The target is a hexapeptide repeat-containing transferase from Campylobacter upsaliensis. The site lies mostly in the loops and short strands near its N-terminus, and the binder is an antibody Fv with a heavy chain (HC) and a light chain (LC).

Target sequence: MNSSCTFMDRGGITIGDDVFIAPKVCLTTINHDFNPYNRKATFTKLIVIKDRVWIGINATICPGVTIGENSIIATGSVVTKDVPPNVIVGGNPAKILKRL

Starting design: VH: EVQLVESGGGLVQPGRSLRLSCAASGFLIFNSYMHWVRQAPGKGLEWVSGILAVLDITGYADSVKGRFIISRDNAKNSLHLQMNSLRVEDTALYYCAKDRGRYTIRNGHVRGGGIAVWGQGTTVTVSS VL: QSVLTQPPSVSGAPGQRVTISCTGSSSNIGAGLEVHWYQQLPGTAPKLLIYDNNKRPSGVPDRFSGSKSGTSASLAITGLQAEDEADYYCQSYDDSLGTTVFGGGTRLTVL

All structures and binding effects here are computed, not measured. Numbering is sequential along each chain, and residues without a chain label belong to the target.

At the start, CDR-H3 pairs its backbone with Ile13 and Ile15, CDR-H2 rests against Cys5, Phe7 and Ile21, and CDR-H1 meets Phe20. Each mutant is made from, and compared with, the best design so far, called the working design.

Does the HC R106I mutant lose affinity for the target?

Prediction: No, affinity is about the same, and the change is not kept. HC Arg106 in CDR-H3 hydrogen-bonds to the backbone of Arg10 and Gly11 and lies against Gly12. Isoleucine retains only the Gly12 contact, which suggests that nonpolar packing can suffice here.

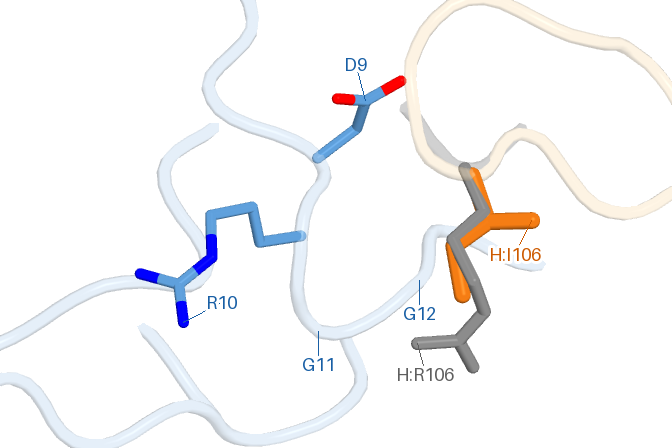
HC R106I beside Asp9 through Gly12, with the old side chain gray, the new one orange and target residues blue. Each close-up shows one of several predicted models, with close polar atoms joined by dashes; the text counts only contacts that most of the models share.

What's the binding verdict on HC R106N?

Prediction: Unfavorable, with weaker binding, so HC Arg106 stays. Asparagine loses the hydrogen bonds and only grazes the loop from Asp9 to Gly12. Since isoleucine manages without those bonds, the lost packing against Gly12 is the likelier cause.

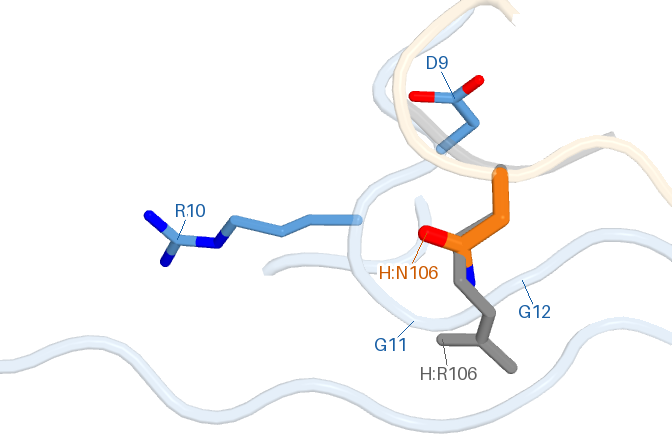
HC R106N beside Asp9, Arg10, Gly11 and Gly12.

Can you tell me whether HC L55Y+G101A+I105P gains or loses affinity?

Prediction: It loses a great deal and is dropped. In the working design, HC Leu55 covers Cys5 and Phe7, HC Gly101 skims Ile15 through Asp17, and HC Ile105 pairs its backbone with Ile13. The mutant cannot be placed reliably. Proline lacks a backbone NH and could disrupt that pairing, but any of the changes may contribute.

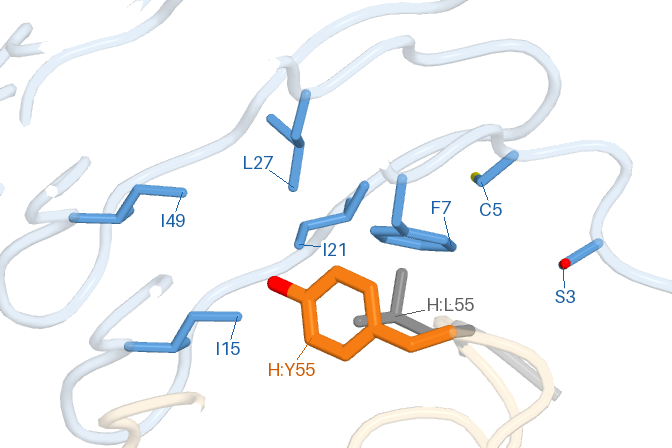
HC L55Y laid onto the earlier pose, near Cys5, Phe7, Ile15 and Ile21.

Does HC G101A+I105F lose affinity for the target?

Prediction: Yes, by a wide margin, and neither change is kept. No dependable bound structure emerges. Phenylalanine may be too bulky where HC Ile105 meets Asp9, or alanine may restrict a CDR-H3 shape that glycine allows.

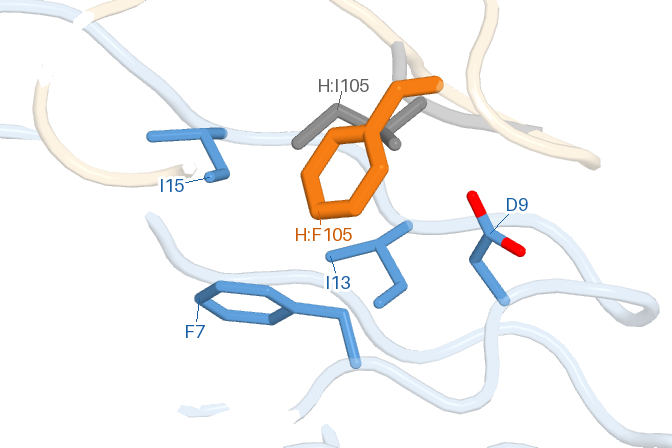
HC I105F near Phe7, Asp9, Ile13 and Ile15.

What's the binding verdict on HC V54I+G101K+Y103E?

Prediction: Unfavorable, with much weaker binding, so the working design stands. In CDR-H2, HC Ile54 touches Val19 and Phe20 as well as Ile21, but lacks valine's backbone bond to Ser3. HC Lys101 contacts Asp17 and forms a salt bridge with Asp51, while HC Arg102 loses its bridges to both. HC Glu103 keeps the backbone bond to Ile15 without tyrosine's packing. Lysine may simply displace arginine, and glutamate may be repelled by this acidic patch.

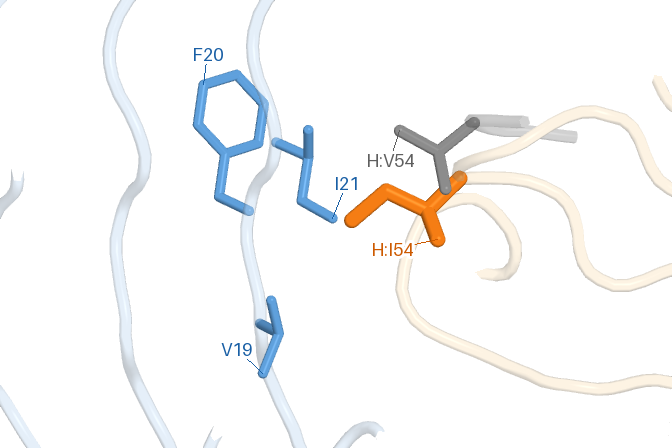
HC V54I beside Val19, Phe20 and Ile21.

Does HC I105L+R106T gain or lose affinity?

Prediction: It loses affinity and is set aside. HC Leu105 preserves the Asp9 contact and the backbone bond to Ile13, and adds packing against Ile13. HC Thr106 gives up arginine's hydrogen bonds and hardly reaches Gly12. That resembles the asparagine mutant, making threonine the more plausible cause.

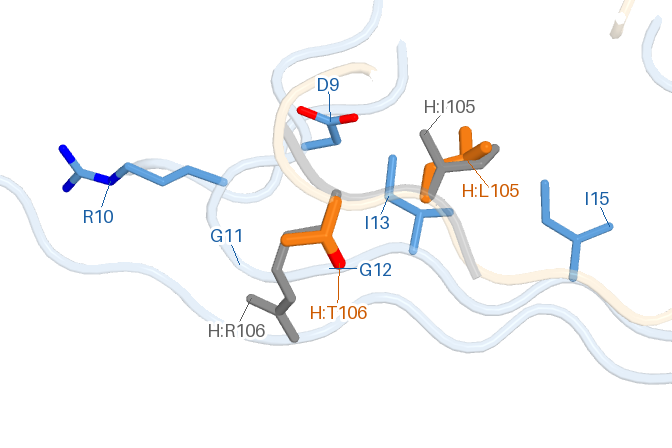
HC I105L+R106T near Asp9 through Ile13, and Ile15.

Does HC I105V+R106T lose affinity for the target?

Prediction: Yes, affinity falls, and the pair is not kept. HC Val105 makes the same contacts as isoleucine, but HC Thr106 again only brushes the loop, and HC Leu55 loses Cys5. The shared threonine is the natural suspect, though it is not tested alone.

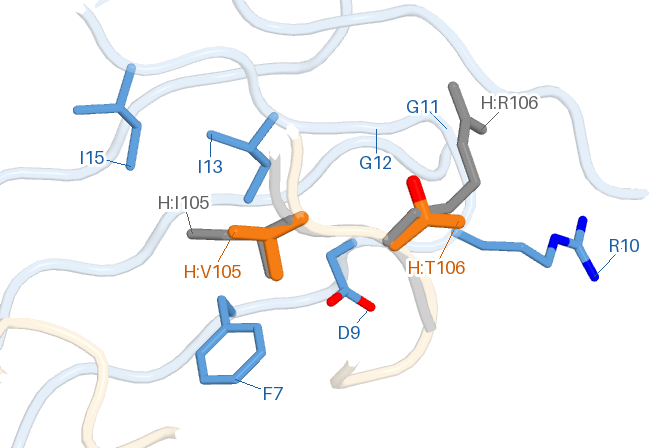
HC I105V+R106T near Phe7, Asp9 through Ile13, and Ile15.

What's the binding verdict on HC I105D?

Prediction: Unfavorable, with far weaker binding, so HC Ile105 remains. The mutant has no trustworthy placement on the target. A negative charge replaces a hydrophobic side chain that rests against Asp9, so repulsion and the cost of burying a carboxylate are likely reasons.

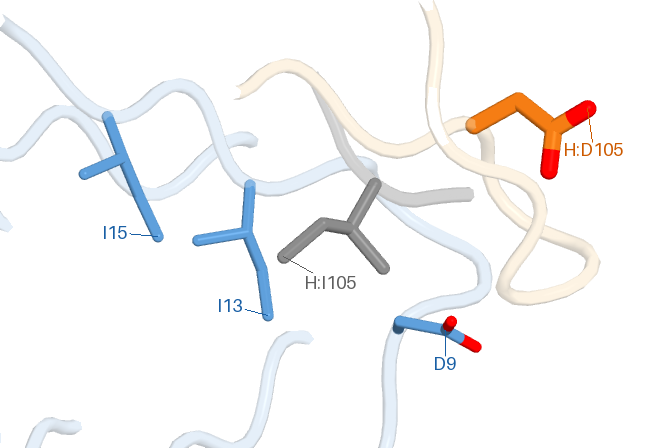
HC I105D laid onto the earlier pose, beside Asp9, Ile13 and Ile15.

Can you tell me whether HC N31A gains or loses affinity?

Prediction: Neither; affinity is essentially unchanged, and HC Asn31 stays in CDR-H1. Alanine keeps the Phe20 contact and adds packing and a backbone bond with Asp18. HC Leu28 and HC Val54 also reach Phe20, and HC Lys98 bridges to Asp17. However, HC Val54 loses its bond to Ser3, and HC Arg102 lets go of Gly16 and Asp17. The gains and losses appear to cancel.

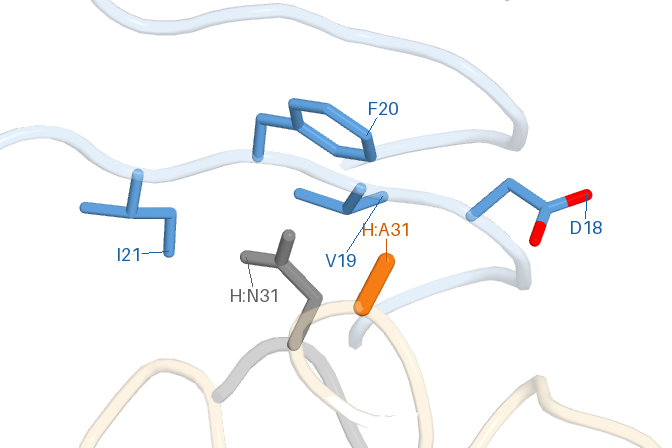
HC N31A beside Asp18 through Ile21.

Does HC R100K lose affinity for the target?

Prediction: No, affinity is preserved, and the working design stays as it is. At this CDR-H3 position, both arginine and lysine make only glancing contact with Asp17, so exchanging one positive side chain for another alters little.

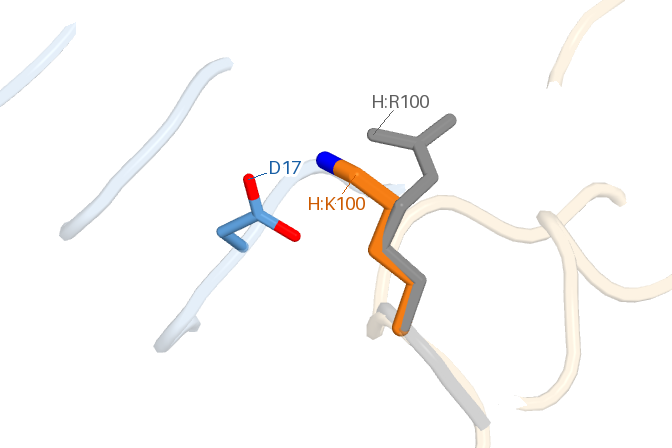
HC R100K near Asp17.

What's the binding verdict on HC N31H+L55N+G108P?

Prediction: Unfavorable, with much weaker binding, and nothing is carried forward. The new contacts are unknown because the bound structure is uncertain. Proline could distort the backbone where HC Gly108 bonds to Asp9, asparagine puts a polar group by Cys5 and Phe7, and histidine adds bulk by Phe20. Their effects cannot be separated.

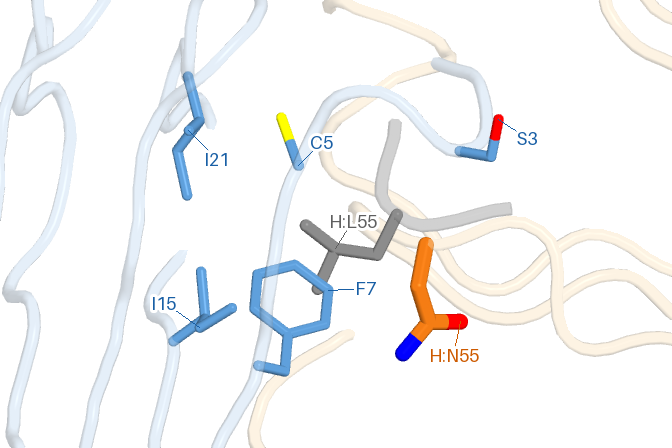
HC L55N near Ser3, Cys5, Phe7, Ile15 and Ile21.

Does HC R100Q+Y103A+I105V gain or lose affinity?

Prediction: It gains affinity and becomes the working design. HC Gln100, like arginine, scarcely meets Asp17. HC Ala103 gives up tyrosine's packing but keeps the backbone bond to Ile15, and HC Val105 retains the contacts with Asp9 and Ile13. HC Leu55 shifts from Cys5 to Ile15, and HC Gly101 gains a backbone bond to Asp17, while HC Val54 loses Ser3 and HC Arg102 loses Gly16. Smaller side chains may let CDR-H3 settle better, but no single change can be credited.

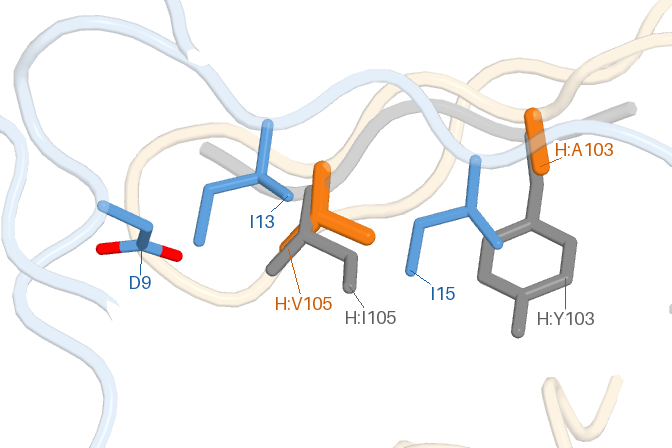
HC Y103A+I105V beside Asp9, Ile13 and Ile15.

Does HC F30L+G108S lose affinity for the target?

Prediction: No, affinity holds about steady, and the changes are not adopted. HC Leu30 in CDR-H1 only skims the target's N-terminus, as phenylalanine does. HC Ser108 bonds to Asp9 through its backbone just like glycine, so its side chain seems to add little.

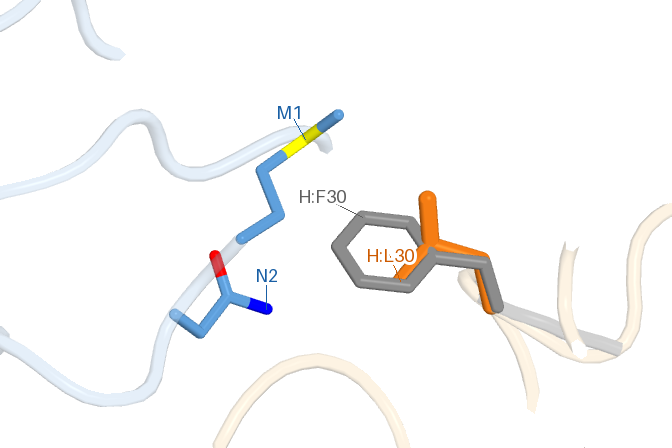
HC F30L near Met1 and Asn2.

What's the binding verdict on HC G101A+R102D+N107I?

Prediction: Unfavorable, with far weaker binding, so the mutant is discarded. Beforehand, the backbones of HC Gly101 and HC Asn107 bond to Asp17 and Asp9 respectively, and HC Arg102 leans on Thr14. Afterward, no reliable complex is found. Aspartate may be repelled by Asp17 and Asp51. HC G101A also recurs in mutants with large predicted losses, though always alongside other changes.

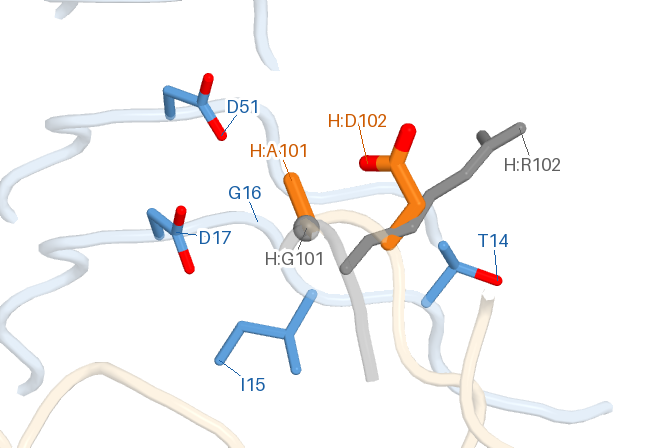
HC G101A+R102D near Thr14 through Asp17, and Asp51.

Can you tell me whether HC R102V gains or loses affinity?

Prediction: It loses affinity, so HC Arg102 is retained. Valine still rests against Thr14, but neighboring HC Gly101 loses its bond to Asp17. The branched side chain may shift the backbone, and removing a positive charge near an acidic patch may add to the cost.

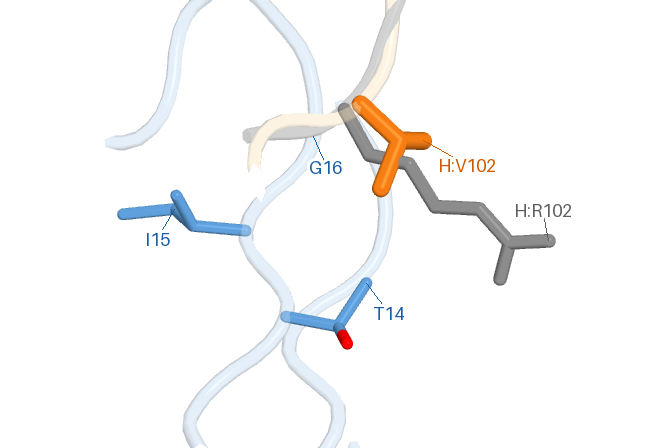
HC R102V beside Thr14, Ile15 and Gly16.

Does HC A103K lose affinity for the target?

Prediction: No, it gains affinity, and the change enters the working design. Lysine keeps alanine's backbone bond to Ile15 and adds a hydrogen bond to the Gly16 backbone and a salt bridge with Asp17. Next door, HC Thr104 trades its hydrogen bond with Thr14 for packing. A long, positive side chain appears to suit this acidic edge.

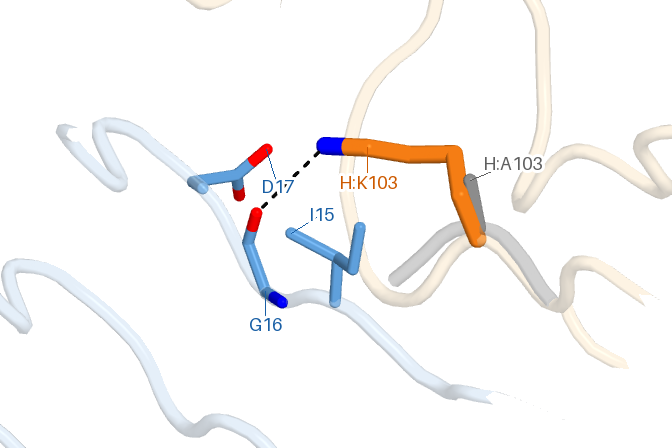
HC A103K beside Ile15, Gly16 and Asp17.

What's the binding verdict on HC L28P+L55G?

Prediction: Favorable, with stronger binding, and both changes are carried forward. HC Pro28 in CDR-H1 only brushes Phe20, as leucine does. HC Gly55 gives up leucine's contact with Ile15, while HC Val54 now packs against Phe7. Glycine may let CDR-H2 move closer, and proline may stiffen CDR-H1, but neither effect is isolated.

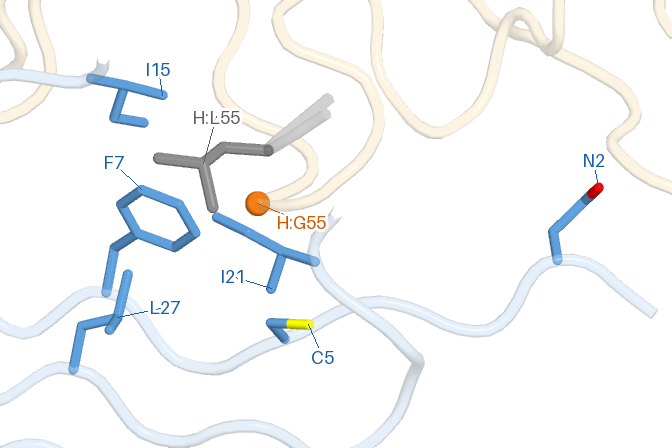
HC L55G near Cys5, Phe7, Ile15 and Ile21.

Does HC R106I+G112A gain or lose affinity?

Prediction: It loses affinity heavily, leaving the working design unchanged. HC Arg106 holds the loop from Arg10 to Gly12, whereas HC Gly112 has no lasting target contact. The mutant cannot be positioned with confidence, so contacts do not explain the result. HC R106I alone is about neutral in the starting design, so alanine may disturb the shape of CDR-H3, or arginine may matter more in this background.

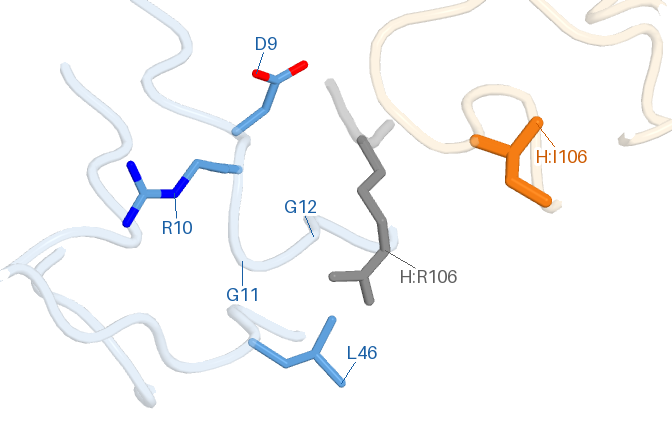
HC R106I laid onto the earlier pose, near Asp9 through Gly12, and Leu46.

Which design is best overall?

Prediction: The one carrying HC L28P+L55G+R100Q+Y103K+I105V, with the LC unchanged. It is expected to bind far better than the starting design, and its interface is modelled with confidence.

Final design: VH: EVQLVESGGGLVQPGRSLRLSCAASGFPIFNSYMHWVRQAPGKGLEWVSGILAVGDITGYADSVKGRFIISRDNAKNSLHLQMNSLRVEDTALYYCAKDQGRKTVRNGHVRGGGIAVWGQGTTVTVSS VL: QSVLTQPPSVSGAPGQRVTISCTGSSSNIGAGLEVHWYQQLPGTAPKLLIYDNNKRPSGVPDRFSGSKSGTSASLAITGLQAEDEADYYCQSYDDSLGTTVFGGGTRLTVL

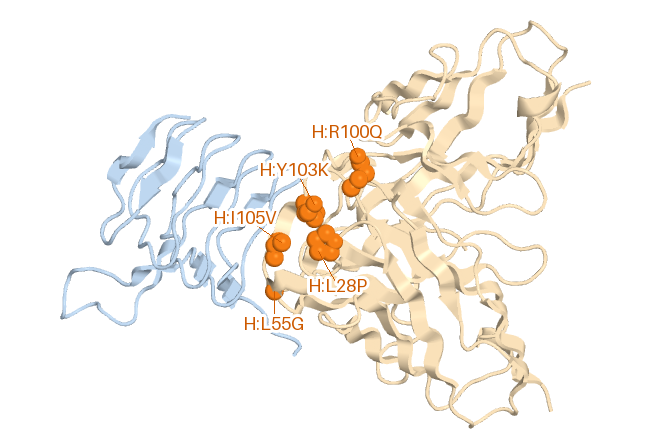
The final complex, with the target pale blue, the binder pale orange and side chains that differ from the start as orange spheres.

What does this target want from a binder?

The predictions favor a CDR-H3 that binds largely through its backbone: HC Lys103 and HC Val105 pair with Ile15 and Ile13, HC Gly101 bonds to Asp17, and HC Asn107 and HC Gly108 bond to Asp9. HC position 105 suits a compact hydrophobic side chain. HC position 106 needs one that packs against Gly12, with arginine the safest choice. Positive residues are favored at HC positions 102 and 103, although the final model shows the lysine packing against Ile15 without its Asp17 salt bridge, so that bridge is uncertain.

Beside this loop, the predictions favor hydrophobic cover for Phe7 from HC Leu52, HC Val54 and HC Ile57, with HC Gly55 possibly making room. HC Phe30 and HC Asn31 extend the interface to Pro23 and Phe20, and the framework residues HC Arg72 and HC Asn74 hydrogen-bond to Asn2 and Ser3.

The predictions argue against aspartate at HC position 105, short polar side chains at HC position 106 and valine at HC position 102. On the weaker evidence of combined changes, they also discourage acidic residues near Asp17, proline in the backbone-bonded stretch of CDR-H3, and replacing HC Gly101 or HC Gly112.